# Tuning a nanobody against a Deinococcus thioesterase domain

The target is a thioesterase domain-containing protein from Deinococcus. The binding site lies near its C-terminus, where a strand runs beside a short helix and the loops around it.

Target sequence: MSQSAAVTPAASRLPALNWEDASRSVIQLRYGDLDAMGHVNNARYAEFLEVGRMALSREVGGGADDRSVLARLEINYVRDIRQGQEVAVDTLIERVGRTSWTSVALIRADGVPCAFARSVQVRVDEQGAPRALPEDFAARVAHRSVR

The binder is a 126-residue nanobody, numbered sequentially along its chain rather than by an antibody scheme.

Starting sequence: EVQLVESGGGLVQAGDSLRLSCTASGRTSSNAYMAWFRQAPGKEREFVSVINEEKGKTDYADSVRGRFSISADSAKNTVYLQMNSLKPEDTAVYYCAVISFRSDGDEYSVSIDVHWGQGTQVTVSS

The two are predicted to dock like this:
Amino acid sequence: MSQSAAVTPAASRLPALNWEDASRSVIQLRYGDLDAMGHVNNARYAEFLEVGRMALSREVGGGADDRSVLARLEINYVRDIRQGQEVAVDTLIERVGRTSWTSVALIRADGVPCAFARSVQVRVDEQGAPRALPEDFAARVAHRSVR
Amino acid sequence: EVQLVESGGGLVQAGDSLRLSCTASGRTSSNAYMAWFRQAPGKEREFVSVINEEKGKTDYADSVRGRFSISADSAKNTVYLQMNSLKPEDTAVYYCAVISFRSDGDEYSVSIDVHWGQGTQVTVSS
């Protein structure tokens, strides 16, 4: 059984961040998200994280006409998620570069941290080449930034 | 430390104008942006407008573009938000923010530091 109970050494995989300013997305679990043991498949965590990034992007006004790609995704799995639990994703902006930004996210089930992630997205042009962020990007996301 | 004082909020009627002011003290970075955000009852805080004082460039949320104007008086460390053609949907607590960047060991990116004011209530009736 791949029980991923909260691992004390994995507490270093859950940075002590202030999530008060996070964009929160509630995830509707579906039967297809579960493995044979009734646990959420680890591959689905990435989809939940994407929901959070999209919700934050919608707030910034970077709607469908802004192109970005996910260049890196790191996930620390700390605790399994089971059928019937309320799942939410908190997403914050950690860092801003010239063409890219780094997000951190925390997935909770019934309020209990289950996974932490860090992702890097890159703004791209129509040909897929990196493109400088708008000058006001950092200001637009400031209310969702790590304290 | 950065300290922010907003003023100019109040109760007005739809179609009226109102001017908000925000005086910042203790700012230490020339690359800082000054911005306005707002939070309506039961809603999340949202971006309204930003000014880069050094470059004189401004931007606005789509919902206020053409009606609101941000400006700065650098000598007074004050930013203004002129709000024209106010609508009931503009009712919110308006927050001034100073946004600065911190390089903390990563040569390719920066962290964002935000200092918030206490907020000033704007209520637009009818």

At the start, the binder's CDR3 follows the target's I93–V96 strand, making salt bridges with R95 and laying hydrophobic side chains against target A138, A139 and A142. CDR1 and CDR2 meet the target's acidic E135 and D136, while the framework reaches its R140, H143 and R144.

All structures and binding effects here are model predictions, not experimental findings. Each variant carries mutations in the binder and is compared with the reference, the best design up to that point.

## 1. D106F + Y108D

Would ordering D106F + Y108D give us a better binder? No, the prediction is an equivalent one, so the reference stays.

In CDR3, F106 still packs against target R95 but gives up the aspartate's salt bridge. Position 108 only grazes the target near G97, before and after. That bridge may be dispensable when a large side chain maintains the packing, unless Y108D offsets its loss.

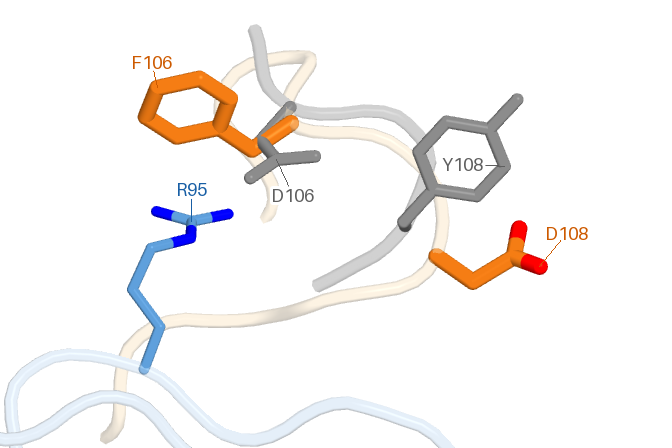
D106F and Y108D with target R95, showing old side chains in gray, new ones in orange and target residues in blue. These views use one predicted model apiece and draw its polar contacts as dashes; only those that persist from model to model count as bonds in the text.

## 2. K55D + Y108N

What consequence does K55D + Y108N have for binding? Predicted binding becomes stronger, and this variant becomes the reference.

The contacts do not readily explain why. In CDR2, K55D replaces a salt bridge to target E135 with a nearby like charge, normally a penalty, and N108 remains at the fringe. The binder's Y33 does gain packing on target A139, so a small shift in fit may contribute.

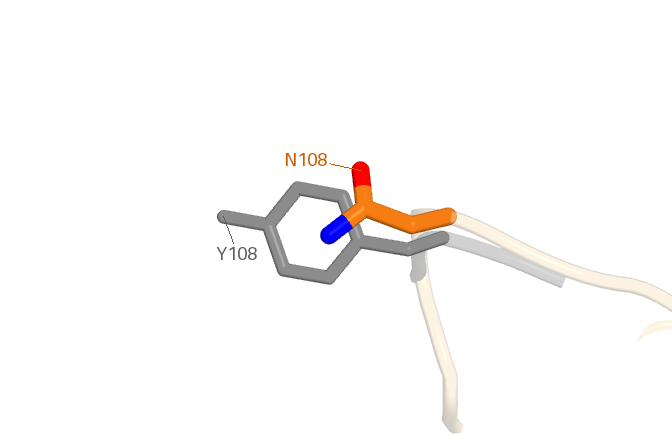
Y108N, with no target residue close enough to be drawn.

## 3. V50N + S111D

Would V50N + S111D make the binder better? Probably not; it is predicted to be far worse, and we keep the reference.

In CDR2, position 50 trades packing on target A139 for a hydrogen bond to target D136. In CDR3, position 111 upgrades its hydrogen bond with target R95 to a salt bridge. Both sound attractive, but the backbone hydrogen bonds from binder Y60 to target R140 and from binder S109 to target R95 disappear. The new polar contacts apparently cannot repay these losses.

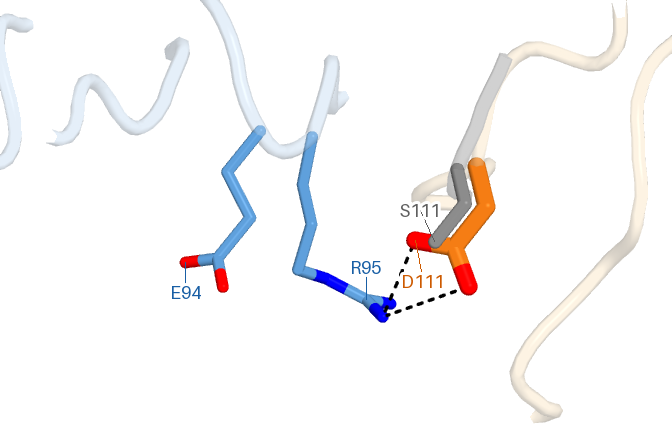
S111D with target E94 and R95.

## 4. Y33E + D104N

What is Y33E + D104N likely to do to binding? The model expects a large drop, so neither mutation is kept.

No reliable pose emerges, leaving only the old contacts to reason from. Y33, in CDR1, hydrogen-bonds to the backbone of target E135 and packs on A139. A glutamate there would bring negative charge to an acidic patch. D104N, in CDR3, also removes the charge behind a salt bridge to target R95.

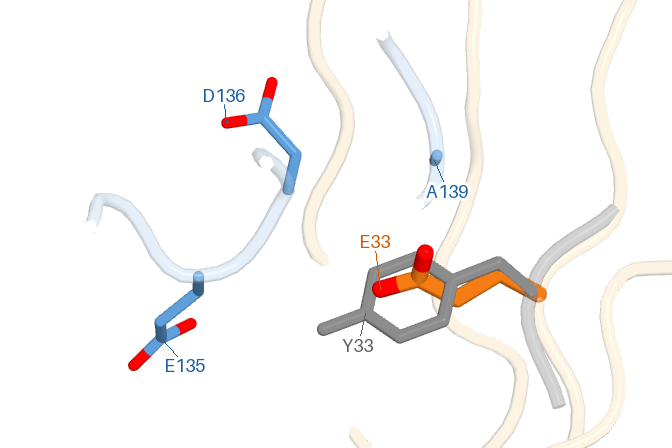
Y33E laid onto the earlier design's pose, with target E135, D136 and A139.

## 5. S109G + V110L

Will S109G + V110L let the binder engage the target more strongly? No, less strongly in the prediction, and the reference stands.

S109 holds target R95 through both backbone and side-chain hydrogen bonds, and glycine keeps neither. L110 preserves the backbone pairing with target V96. Packing also fades between binder Y33 and target A139, and between binder I112 and target A142. A more flexible CDR3 is a plausible cause.

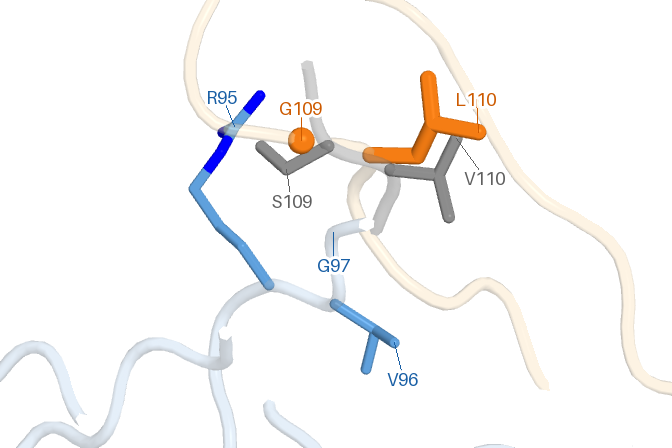
S109G and V110L with target R95, V96 and G97.

## 6. I99N + I112R

Would I99N + I112R compromise the binder's hold? Yes, the predicted hold is far weaker, and the variant is dropped.

The model cannot place it with confidence. In the reference, both CDR3 isoleucines lie against the target's helix: I99 on A139 and A142, and I112 on A138 and A142, as well as nearby V96 and S145. This largely nonpolar surface probably offers little to a buried amide or charge.

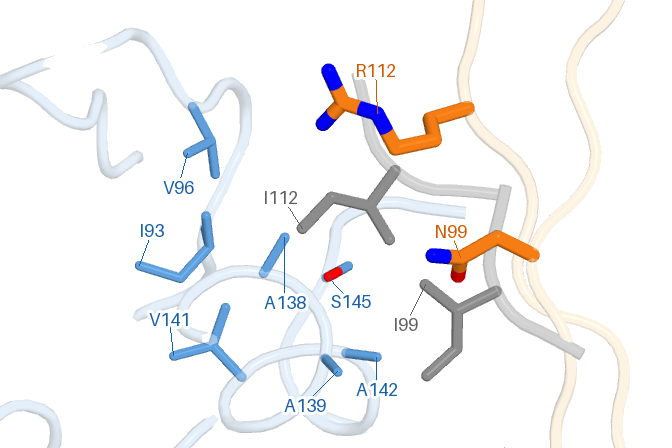
I112R and I99N laid onto the earlier design's pose, with target residues including V96, A138, A139 and A142.

## 7. N108Q + D113Y

Would ordering N108Q + D113Y get us a better binder? No, a much worse one by prediction, so the reference remains.

Its docking is uncertain, and the old contacts give no explanation: N108 only brushes target V96, G97 and R98, and D113 has no consistent partner on the target. One or both may help shape CDR3.

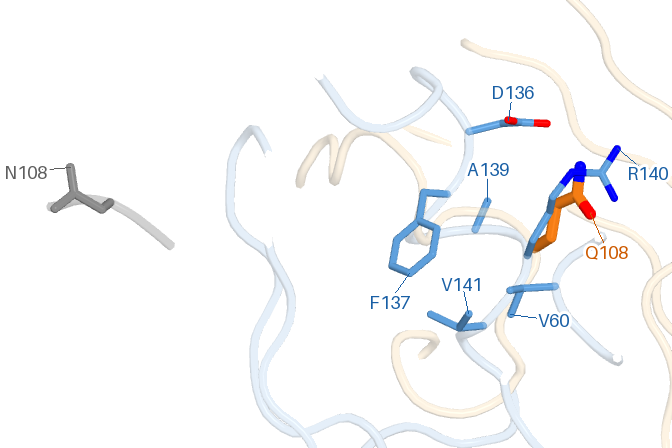
N108Q laid onto the earlier design's pose, with target residues including D136, F137, A139 and R140.

## 8. I99A + D106S

What consequence does I99A + D106S have? Computed binding becomes much weaker, and both mutations are discarded.

Again there is no dependable pose. Alanine is probably too short to cover target A139 and A142 as I99 does. Serine lacks the charge of D106 and also the bulk with which phenylalanine packed on target R95. We cannot tell how the blame divides.

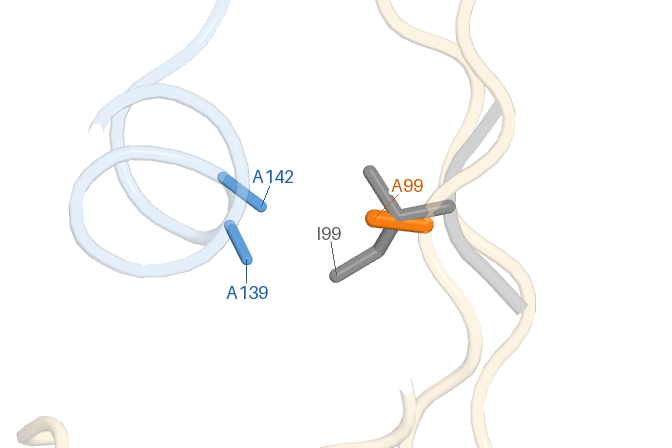
I99A with target A139 and A142.

## 9. V50S + V114L

Would V50S + V114L make the binder better? Probably not; the modelled result is worse, and the reference is unchanged.

S50 loses the valine's packing on target A139, although framework F47 now reaches that residue. In CDR3, L114 packs on target A142 just as valine did. A second setback with a polar residue at 50 suggests that this position prefers a nonpolar one.

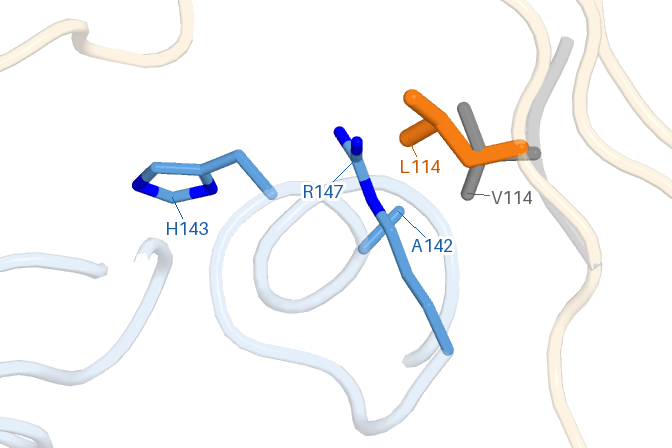
V114L with target A142, H143 and R147.

## 10. S111L + V114P

What is S111L + V114P likely to do to binding? It is predicted to enhance it, and this becomes the new reference.

L111 exchanges a hydrogen bond to target R95 for packing on both E94 and R95, whose long side chains offer nonpolar surface despite their charged tips. Position 114 shifts from target A142 to S145. Binder I112 leaves A142 but gains a backbone hydrogen bond with target E94, and binder F101 reaches target V96. CDR3 seems to sit more closely along the strand, perhaps helped by proline's rigidity.

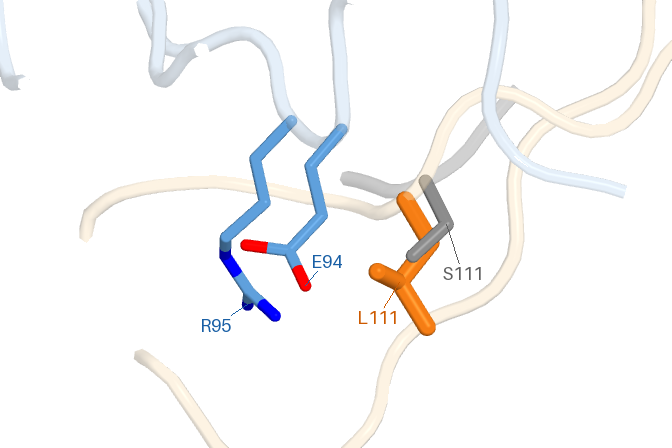
S111L with target E94 and R95.

## 11. Y33D + I112S

Will Y33D + I112S let the binder engage more strongly? No, predicted engagement is far weaker, so we keep the reference.

D33 loses the hydrogen bond to target E135 and scarcely reaches A139. S112 finds the backbone of target A138 and touches A142, but gives up the pairing with E94 and the isoleucine's broad packing. Binder V50, F101 and L111 lose contacts too, suggesting that the whole interface shifts.

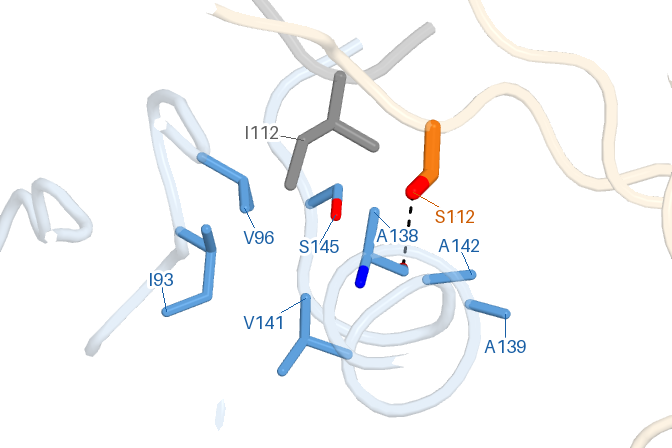
I112S with target residues including V96, A138, A142 and S145.

## 12. D106S + I112E

Would D106S + I112E compromise the hold? Yes, severely according to the model, and the variant is set aside.

No trustworthy pose is found. D106S removes a salt bridge to target R95, while I112E would put a carboxylate where isoleucine packs on target V96 and A138. Stripping water from that charge is probably costly.

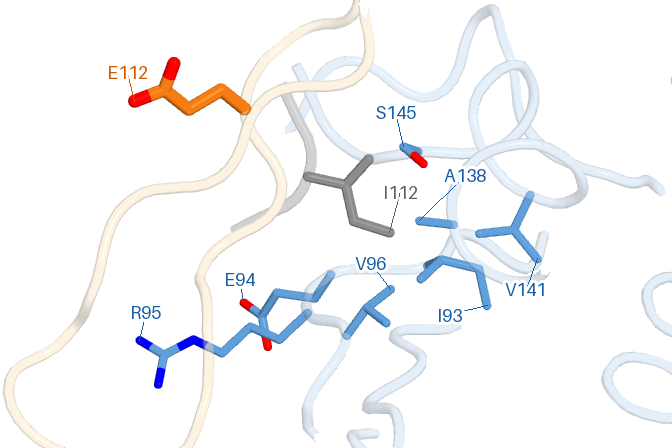
I112E with target residues including I93, V96, A138 and V141.

## 13. K57R + D104Y

Would ordering K57R + D104Y give us a better binder? No, we expect a worse one, and the reference holds.

In CDR2, R57 keeps the salt bridge to target E135. Y104 packs on target R95 and hydrogen-bonds to it, but the salt bridges from both 104 and 106 are gone. Binder V50 and F101 also lose packing. Losing both ionic contacts is a plausible cause.

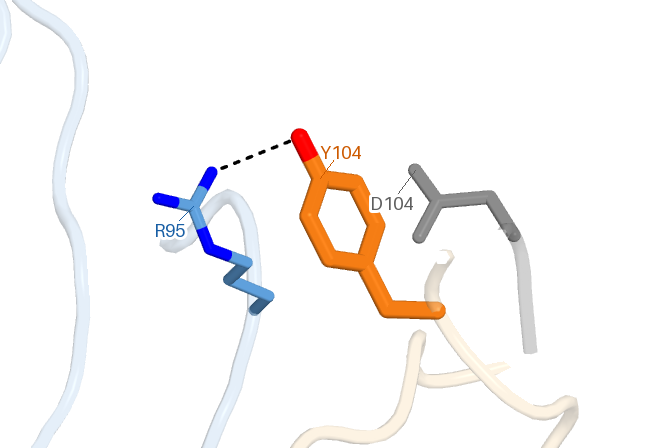
D104Y with target R95.

## 14. K57S + V110Y

What consequence does K57S + V110Y have? Binding is predicted to weaken, so neither is carried forward.

S57 cannot form the lysine's salt bridge to target E135. Y110 retains the backbone pairing with target V96, yet binder Y33, I99 and F101 each lose a packing contact. Either the missing charge or the added bulk could unsettle the fit.

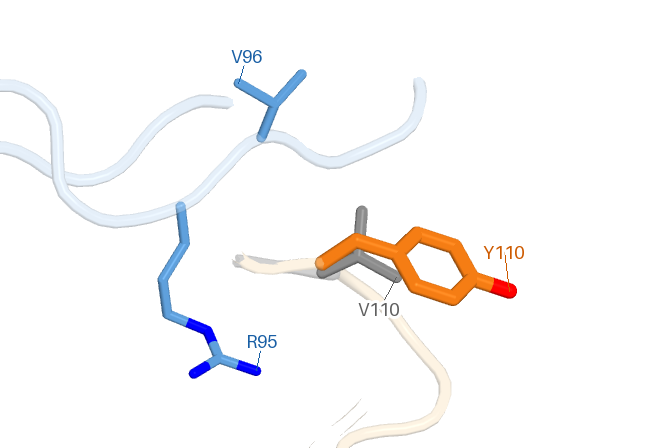
V110Y with target R95 and V96.

## 15. Y33F + N52S

Would Y33F + N52S make the binder better? Probably, yes; the prediction improves, and this variant becomes the reference.

Without its hydroxyl, residue 33 loses the hydrogen bond to target E135, but the ring now packs on E135 and D136 as well as A139. In CDR2, N52S removes a marginal contact with target E135. Binder Y60 also loses its backbone bond to target R140. Given the setbacks with glutamate and aspartate at 33, the ring seems more valuable than the hydroxyl, though N52S may contribute.

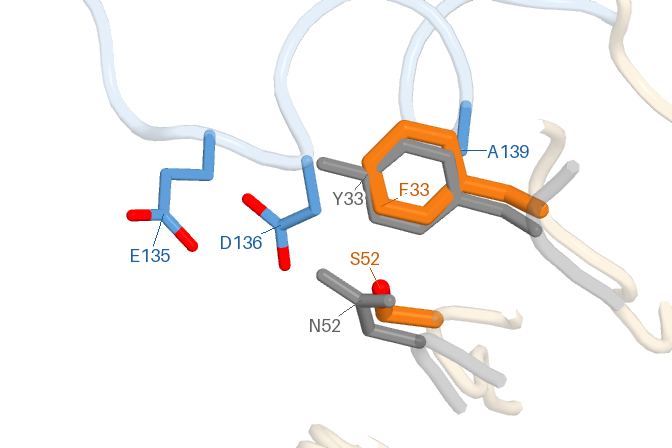
Y33F and N52S with target E135, D136 and A139.

## 16. L111Y + I112M

What is L111Y + I112M likely to do to binding? It is predicted to diminish it, and the reference stays.

Y111 keeps the packing on target E94 and R95 and adds a hydrogen bond to R95. M112 reaches target I93 and V141 but loses the backbone bond to E94, while binder F101 leaves target V96. Larger side chains may disturb the close fit along the strand.

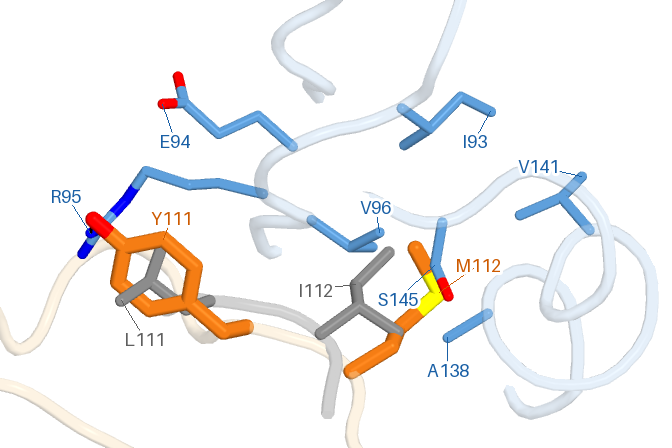
I112M and L111Y with target residues including I93, E94, R95, V96 and V141.

## What this target wants

The best design is variant 15, carrying Y33F + N52S + K55D + Y108N + S111L + V114P. It is predicted to bind far better than the start, with a confidently modelled interface.

Final sequence: EVQLVESGGGLVQAGDSLRLSCTASGRTSSNAFMAWFRQAPGKEREFVSVISEEDGKTDYADSVRGRFSISADSAKNTVYLQMNSLKPEDTAVYYCAVISFRSDGDENSVLIDPHWGQGTQVTVSS

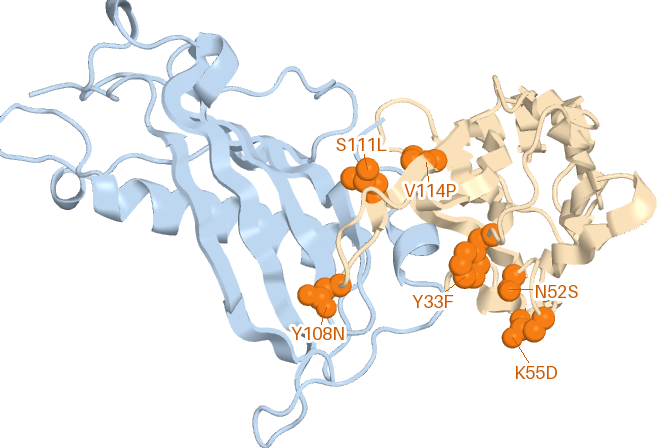
The final complex, with the target in pale blue, the binder in pale orange and side chains that differ from the start as orange spheres.

Because mutations come in pairs, each preference is an inference. The predictions favor nonpolar cover for the target's helix and neighboring V96: isoleucine at binder positions 99 and 112, valine at 50 and an aromatic ring at 33, supported by F101. Framework F37, F47 and W116 pack on the stretch from target R140 to H143, though they go untested.

Along the target's strand, the predictions favor backbone pairing through binder V110 and I112, together with L111 and P114. Target R95 is well served by binder S109, D104 and D106, although a variant with phenylalanine at 106 breaks even. A positive residue at binder 57 supplies the salt bridge to target E135.

The predictions argue against acids at binder 33, polar residues at 50, shrinking 99, replacing I112, or giving up both salt bridges to target R95. On this surface, a new hydrogen bond or salt bridge does not appear worth the loss of packing or backbone pairing.